User: A helix-borne tryptophan anchors the site where this nanobody meets its target, the co-chaperone protein HscB homolog from Bordetella parapertussis.

Target: MAADDHFSLFGLPARFALDPVQLEQAWRAVAARVHPDRYATASAAERRVAMQWAARANEAYRQLRDPMLRARYLCEQAGVDLQTESNTAMDPAFLMQQMEWREMLDDARRDPAAFAALRAELEQARLRMQQTLSELIDERGDYQQAGTKVREWMFVEKLAQELSAAQPMQ

Starting binder: EVQLVESGGGLVQPGRSLTLSCAASGSIDAIDIFGWYRQAPGKQRELVAAIITSNNAAADSVKGRFTISRDNAKNSIYLQMNSLRPEDTALYYCARSLVPSQPDSYWGQGTQVTVSS

Structure prediction before any mutation:
Amino acid sequence: MAADDHFSLFGLPARFALDPVQLEQAWRAVAARVHPDRYATASAAERRVAMQWAARANEAYRQLRDPMLRARYLCEQAGVDLQTESNTAMDPAFLMQQMEWREMLDDARRDPAAFAALRAELEQARLRMQQTLSELIDERGDYQQAGTKVREWMFVEKLAQELSAAQPMQ
Amino acid sequence: EVQLVESGGGLVQPGRSLTLSCAASGSIDAIDIFGWYRQAPGKQRELVAAIITSNNAAADSVKGRFTISRDNAKNSIYLQMNSLRPEDTALYYCARSLVPSQPDSYWGQGTQVTVSS
């Protein structure tokens, strides 16, 4: 069936905008029905089906609960190859922003105010990226530009991880 | 309570196709599991195919030949049977919930499929 994807498993529309409470409730309802412990005395065929669906539901939930992974999934379902297109559509303004953030990260290792400033800027970037992805995917269907935005978001998350590992000096 | 009524069985030649239908009389939840079972004379009932939402699975003996589907707007579950073989001859039952249900409590008399020259 052509409609067999992560969203259809949970009875949800294939959109970037998603209520996380609704997603979690749908996942719990599916998980309760397919949990292997309920099939301990079932036939081997029934247990195999339940195990397959339990694994499928958990993978689908993992990919949909994270907004960046969800956007990536939607782009890939639309045929966008994020590996091949990483450098051909990079926004020059974002490239400049990357360099500025790298300089701020160097400062953040030694200065608590710089640490807090970079943390706040990365949070703002996440919010803007989510708004932009909602528009690109849900309103315009522009998965090529959405793929570019996902790659930019991956950089933001990598930088946030590096910031989190840094400790300001006294 | 949900009642399930199977239909669409009959006598068919090997290699032909048949579609079984299962009409549910009550409200069904999109995440309810449905299954088709079959029982040949002298054999135990066996799972043939199962579905949750739009996600389906088939037993190895019918994989690639039989497909379960559902239409929630019509409260119906279907079994498309292609490339039928004499060993597919059985009484076919539609069931709600695979476990902990007991087969006799969740389906009627079934629909007979006979594959013969």

How do they fit together?

Model: That tryptophan, target W53, lies against binder I33, A50 and I52. CDR1 also meets target R33, and CDR3 rests on target Y39. Numbering is sequential along each chain, without an antibody scheme. Every structure and binding outcome here is computed, not measured. Each step is compared with the reference, the best design so far.

User: Binder T53 rests against target L9. Is binding lower or higher after T to L at position 53?

Model: Lower, in the prediction. No reliable pose emerges, so contacts cannot explain it, though leucine's greater bulk or missing hydroxyl may suit this spot poorly.

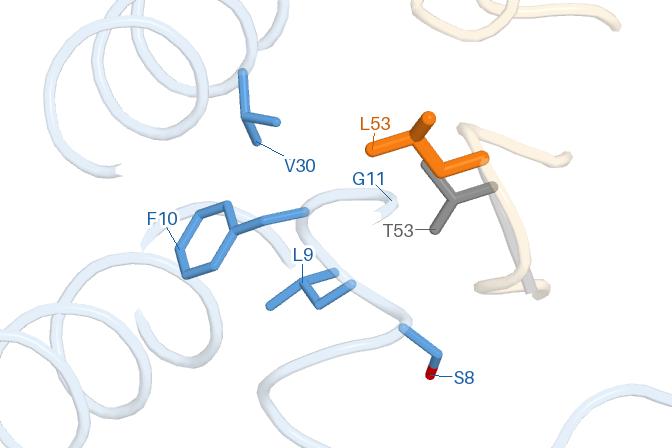
T to L at position 53, with the old side chain gray, the new one orange, and target S8, L9 and V30 blue. Dashes in these pictures mark polar contacts in a single prediction; the text follows the consensus of the predictions, so the two can differ.

User: Binder N55 hydrogen-bonds to target D4 and W53, and binder V99 touches target Y39. Evaluate the effect on affinity of N to T at position 55 with V to H at 99.

Model: Predicted affinity decreases sharply. The binder has no convincing placement, and the two edits cannot be judged separately.

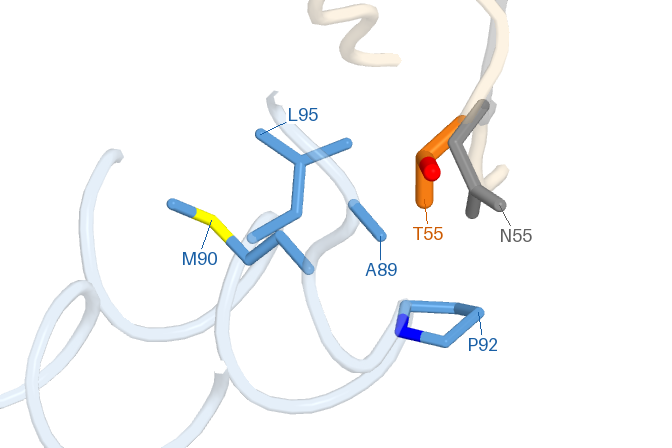
N to T at position 55, with the old binder overlaid on the new pose, near target A89, M90, P92 and L95.

User: Binder I33 contacts target R33 and W53. Is I to Y at position 33 neutral, combined with V to R at 99, beside target Y39?

Model: No, the pair is predicted to be highly detrimental, with no dependable pose. Tyrosine might crowd the tryptophan, but the arginine could also be responsible.

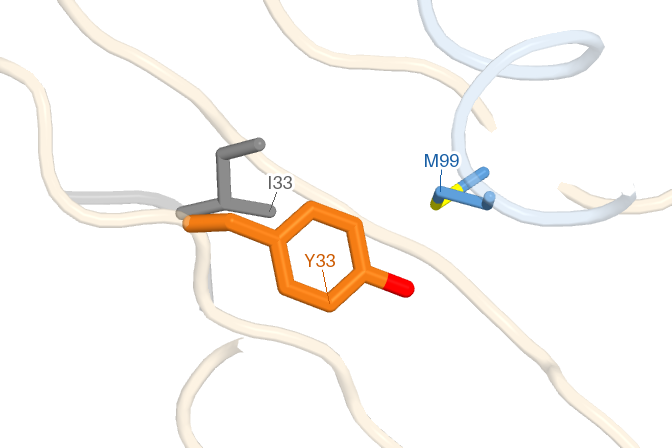
I to Y at position 33, with the old binder overlaid on the new pose, near target M99.

User: Binder S97 has no steady contact, unlike N55 and V99. How would binding shift with N to T at position 55, S to D at 97 and V to G at 99?

Model: It is predicted to strengthen, and all three edits enter the reference. Binder T55 hydrogen-bonds to target D4 and lies against W53. Binder D97 forms a salt bridge with target R38 and a hydrogen bond with Y39, while the glycine only grazes the target. The new charge pair plausibly helps, although no edit is isolated.

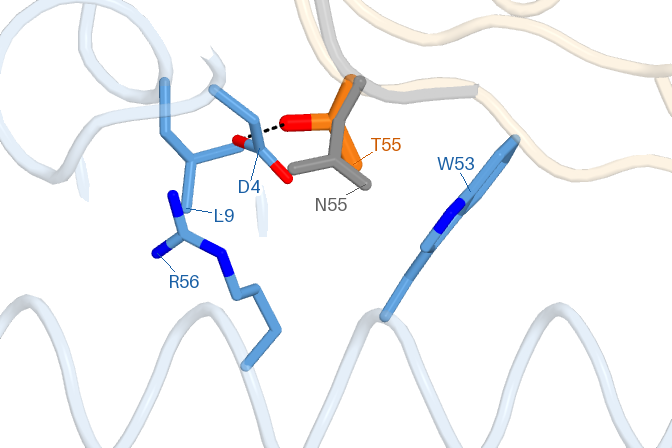
N to T at position 55, with target D4, L9, W53 and R56.

User: Binder S54 hydrogen-bonds to target S8. I'm deciding whether to order S to Q at position 54. Does it bind better or worse than the reference?

Model: Slightly worse, as modelled, so serine stays. Glutamine leans on target A2 and S8 without that hydrogen bond, and contacts elsewhere are both gained and lost. A short hydroxyl side chain probably fits the spacing better.

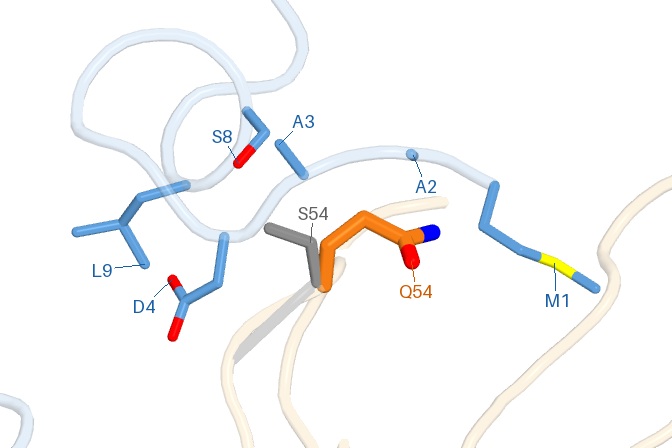
S to Q at position 54, with target A2, D4, S8 and L9.

User: Binder I33 and I52 both touch target R33 and W53, while binder I51 merely brushes the tryptophan. Does I to W at position 33, with I to M at 51 and 52, reduce binding?

Model: Yes, predicted binding falls steeply, leaving no trustworthy pose. Both aromatic replacements at binder position 33 accompany large losses, suggesting limited room, but neither comes alone.

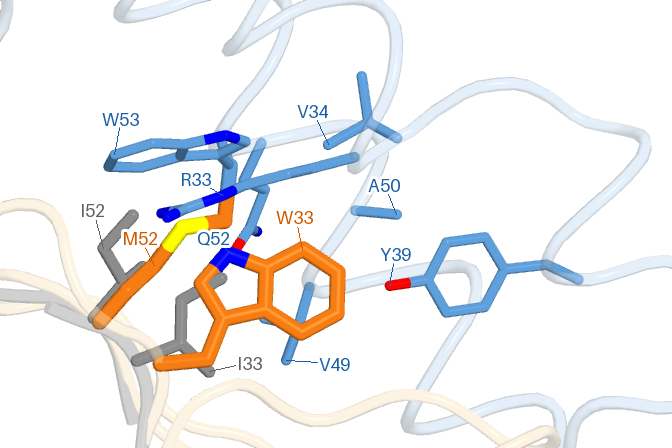
I to W at position 33 and I to M at 52, with the old binder overlaid on the new pose, near target R33, V49 and W53.

User: Binder D32 forms a salt bridge with target R33, and binder T53 touches target L9 and now hydrogen-bonds to its backbone. Is binding lower or higher after D to Q at position 32 and T to M at 53?

Model: Much lower, by prediction, and the pose is uncertain. The edits remove a negative charge and a hydroxyl, either of which may help hold the loops against the target.

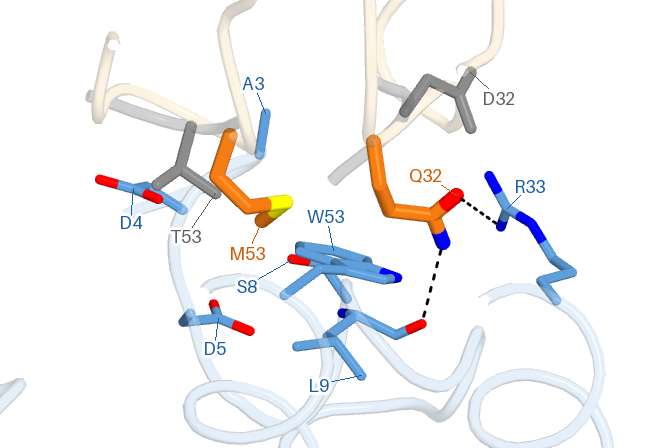
T to M at position 53 and D to Q at 32, with the old binder overlaid on the new pose, near target S8, L9, R33 and W53.

User: Binder T55 hydrogen-bonds to target D4 and touches W53; binder G99 skims target A42 and E46. What do T to V at position 55 and G to H at 99 do to affinity?

Model: Computed affinity increases, and both edits join the reference. Valine nestles against target L9 and W53, histidine hardly reaches target T41, and binder L98 gains contact with target V49. Trading a hydroxyl for a methyl may suit the nonpolar patch by the tryptophan, though either edit could contribute. The same histidine accompanies a large loss earlier, so context seems to matter.

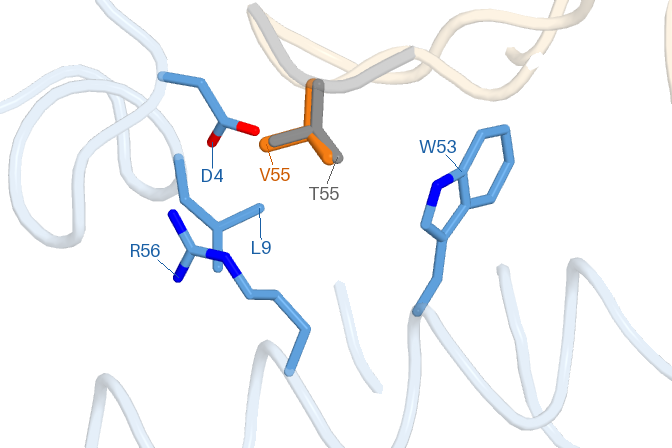
T to V at position 55, with target D4, L9, W53 and R56.

User: Binder V55 contacts target L9 and W53, binder A58 has no steady partner, and binder P100 rests on target A42 and E46. Are V to T at position 55, A to Y at 58 and P to S at 100 neutral together?

Model: Yes, about neutral in the prediction, so the reference stands. Threonine hydrogen-bonds to target D4, serine does so to target E46, and tyrosine finds no lasting contact. Position 55 loses target L9 and binder D97 loses its salt bridge, so gains and losses may cancel.

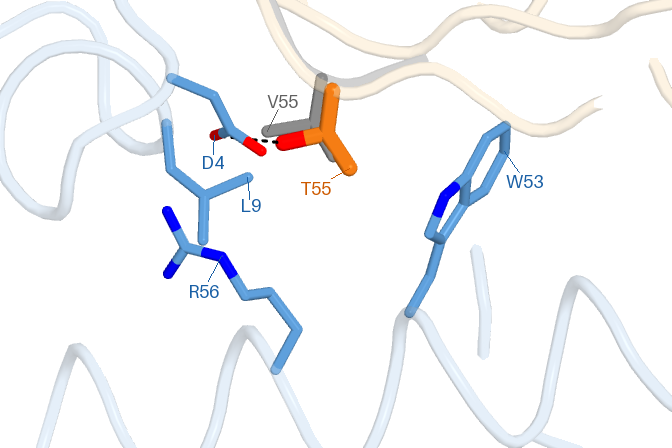
V to T at position 55, with target D4, L9, W53 and R56.

User: Binder T53 hydrogen-bonds to the backbone of target L9. How would binding shift with T to I at position 53, plus P to H at 100, beside target A42 and E46?

Model: It is expected to weaken greatly. Histidine hydrogen-bonds to target S43 and E46, but isoleucine touches target L9 without the backbone bond. Binder S54 also loses target S8, and binder V55 loses target L9. Every replacement of binder T53 so far accompanies a loss, suggesting that its small, hydroxyl-bearing side chain helps seat CDR2, although histidine may share the blame here.

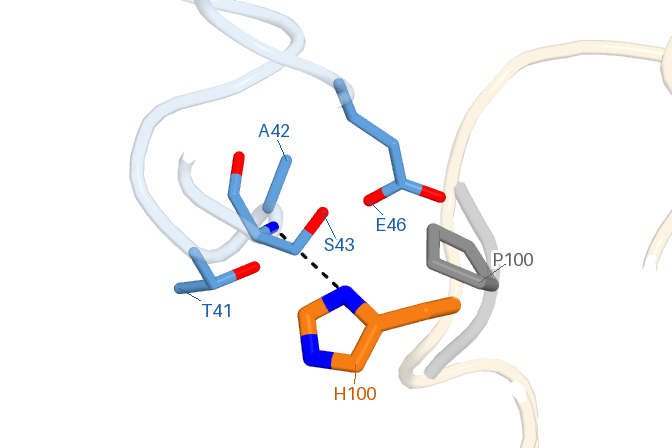
P to H at position 100, with target T41, A42, S43 and E46.

User: Binder H99 grazes target T41, and binder P100 lies on target A42 and E46. I'm considering ordering H to Q at position 99 with P to S at 100. Is that better or worse than the reference?

Model: Probably worse; predicted binding seems to drop. Serine hydrogen-bonds to target E46, while glutamine scarcely meets target R38 and E46. Binder I31 loses its hold on target R33, which might offset the serine's bonds.

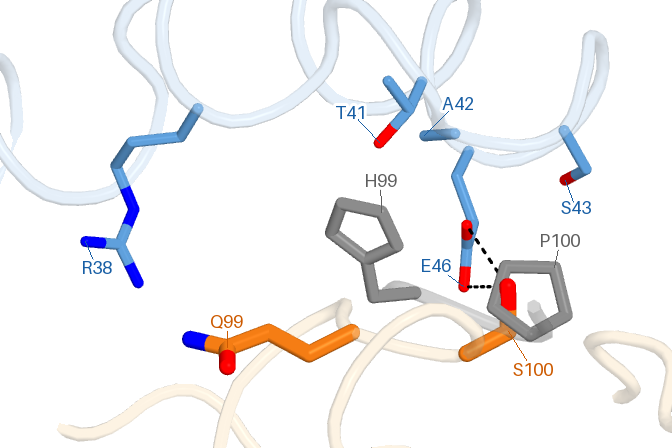
P to S at position 100 and H to Q at 99, with target R38, T41, A42 and E46.

User: Binder I31 touches target A29 and R33, binder D32 pairs with that arginine, and binder S54 hydrogen-bonds to target S8. Do I to E at position 31, D to Y at 32 and S to Y at 54 reduce binding?

Model: Yes, they reduce modelled binding. Glutamate has no stable partner, binder Y32 lies across target A29, V30 and R33, and binder Y54 meets target A2 and S8. Aromatic contact apparently fails to repay the lost salt bridge and hydrogen bonds, though each edit's share is unknown.

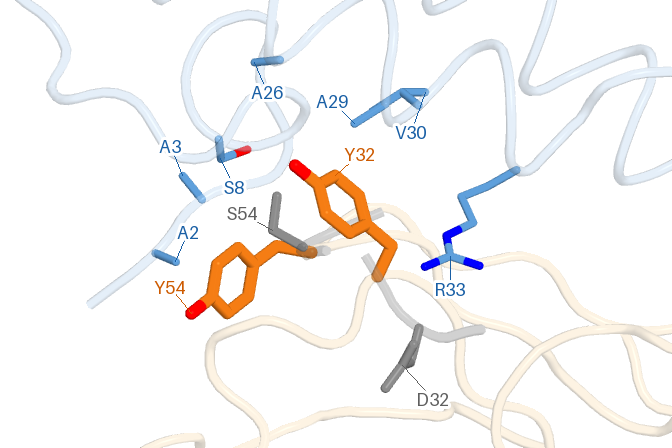
S to Y at position 54 and D to Y at 32, with target A2, S8, A29, V30 and R33.

User: Is P to S at position 100 neutral by itself, giving up proline's contact with target A42 and E46?

Model: No, it is predicted to be beneficial, and this becomes the reference. The backbone of binder S100 hydrogen-bonds to target E46. Proline lacks an amide hydrogen, so serine likely supplies a donor for the glutamate. The companion edits in earlier steps presumably mask this gain.

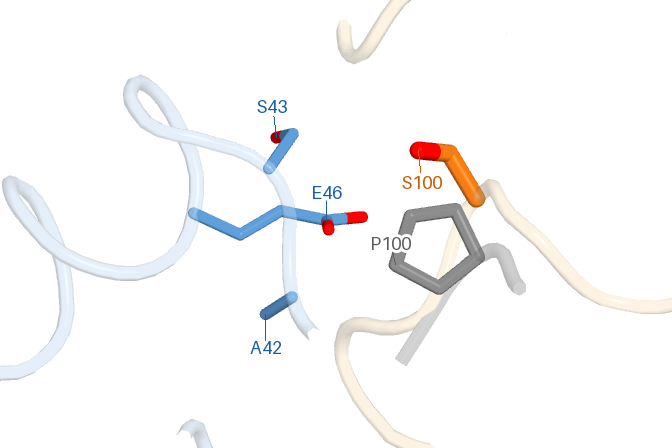
P to S at position 100, with target A42, S43 and E46.

User: Binder D32 pairs with target R33, binder S54 hydrogen-bonds to target S8 and L9, and binder V55 touches target L9 and W53. Is binding lower or higher after D to R at position 32, S to L at 54 and V to W at 55?

Model: Lower, as computed. Arginine touches target A29, leucine touches target S8, and the new tryptophan hydrogen-bonds to the backbone of target D4 and D5. Binder D97 picks up a salt bridge with target R33, but binder positions 33 and 55 both lose target W53. That loss, the missing serine bonds or the charge reversal could each contribute.

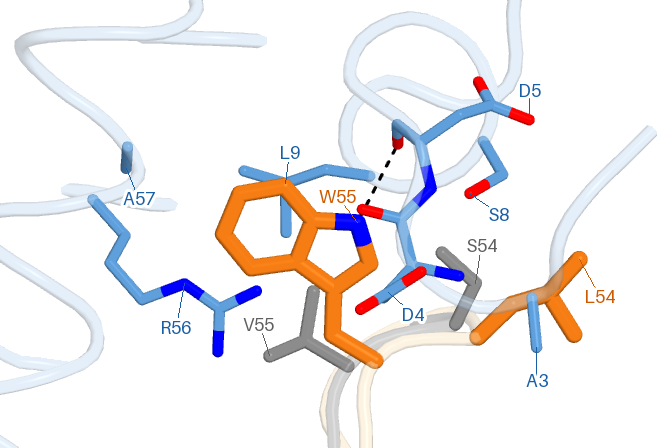
V to W at position 55 and S to L at 54, with target D4, D5, S8, L9 and R56.

User: Which design comes out best, and what does this target want?

Model: The best carries N to V at position 55, S to D at 97, V to H at 99 and P to S at 100. Its predicted binding is far better than the starting binder's, with moderate confidence in the interface.

Final binder: EVQLVESGGGLVQPGRSLTLSCAASGSIDAIDIFGWYRQAPGKQRELVAAIITSVNAAADSVKGRFTISRDNAKNSIYLQMNSLRPEDTALYYCARDLHSSQPDSYWGQGTQVTVSS

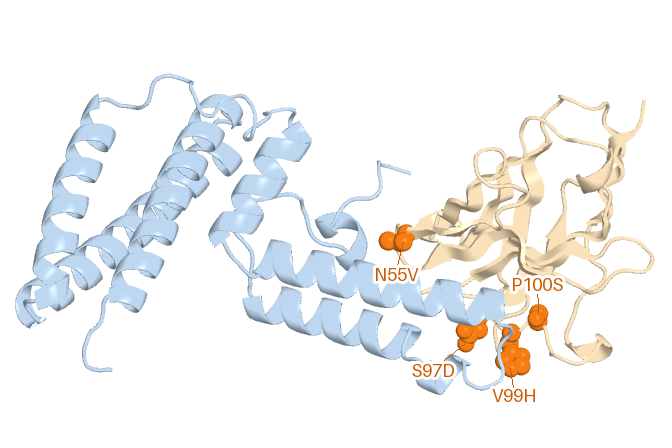
The final complex, with the target pale blue, the binder pale orange and side chains differing from the start as orange spheres.

The predictions favor compact nonpolar side chains around target W53, supplied by binder I33, A50, I52, V55 and A57, with binder L98 covering target Y39 and V49. They favor small hydroxyl-bearing residues at binder positions 53 and 54, beside target S8 and L9, and aspartates at binder positions 32 and 97, facing target R33 and R38. Target E46 takes hydrogen bonds from binder Y37 and the backbone of binder S100, the only gain traced to a single edit.

They disfavor larger side chains at binder positions 53 and 54, and favor serine over proline at 100. Aromatics at binder position 33 and loss of the acid at 32 also look best avoided, although that evidence comes only from combined edits.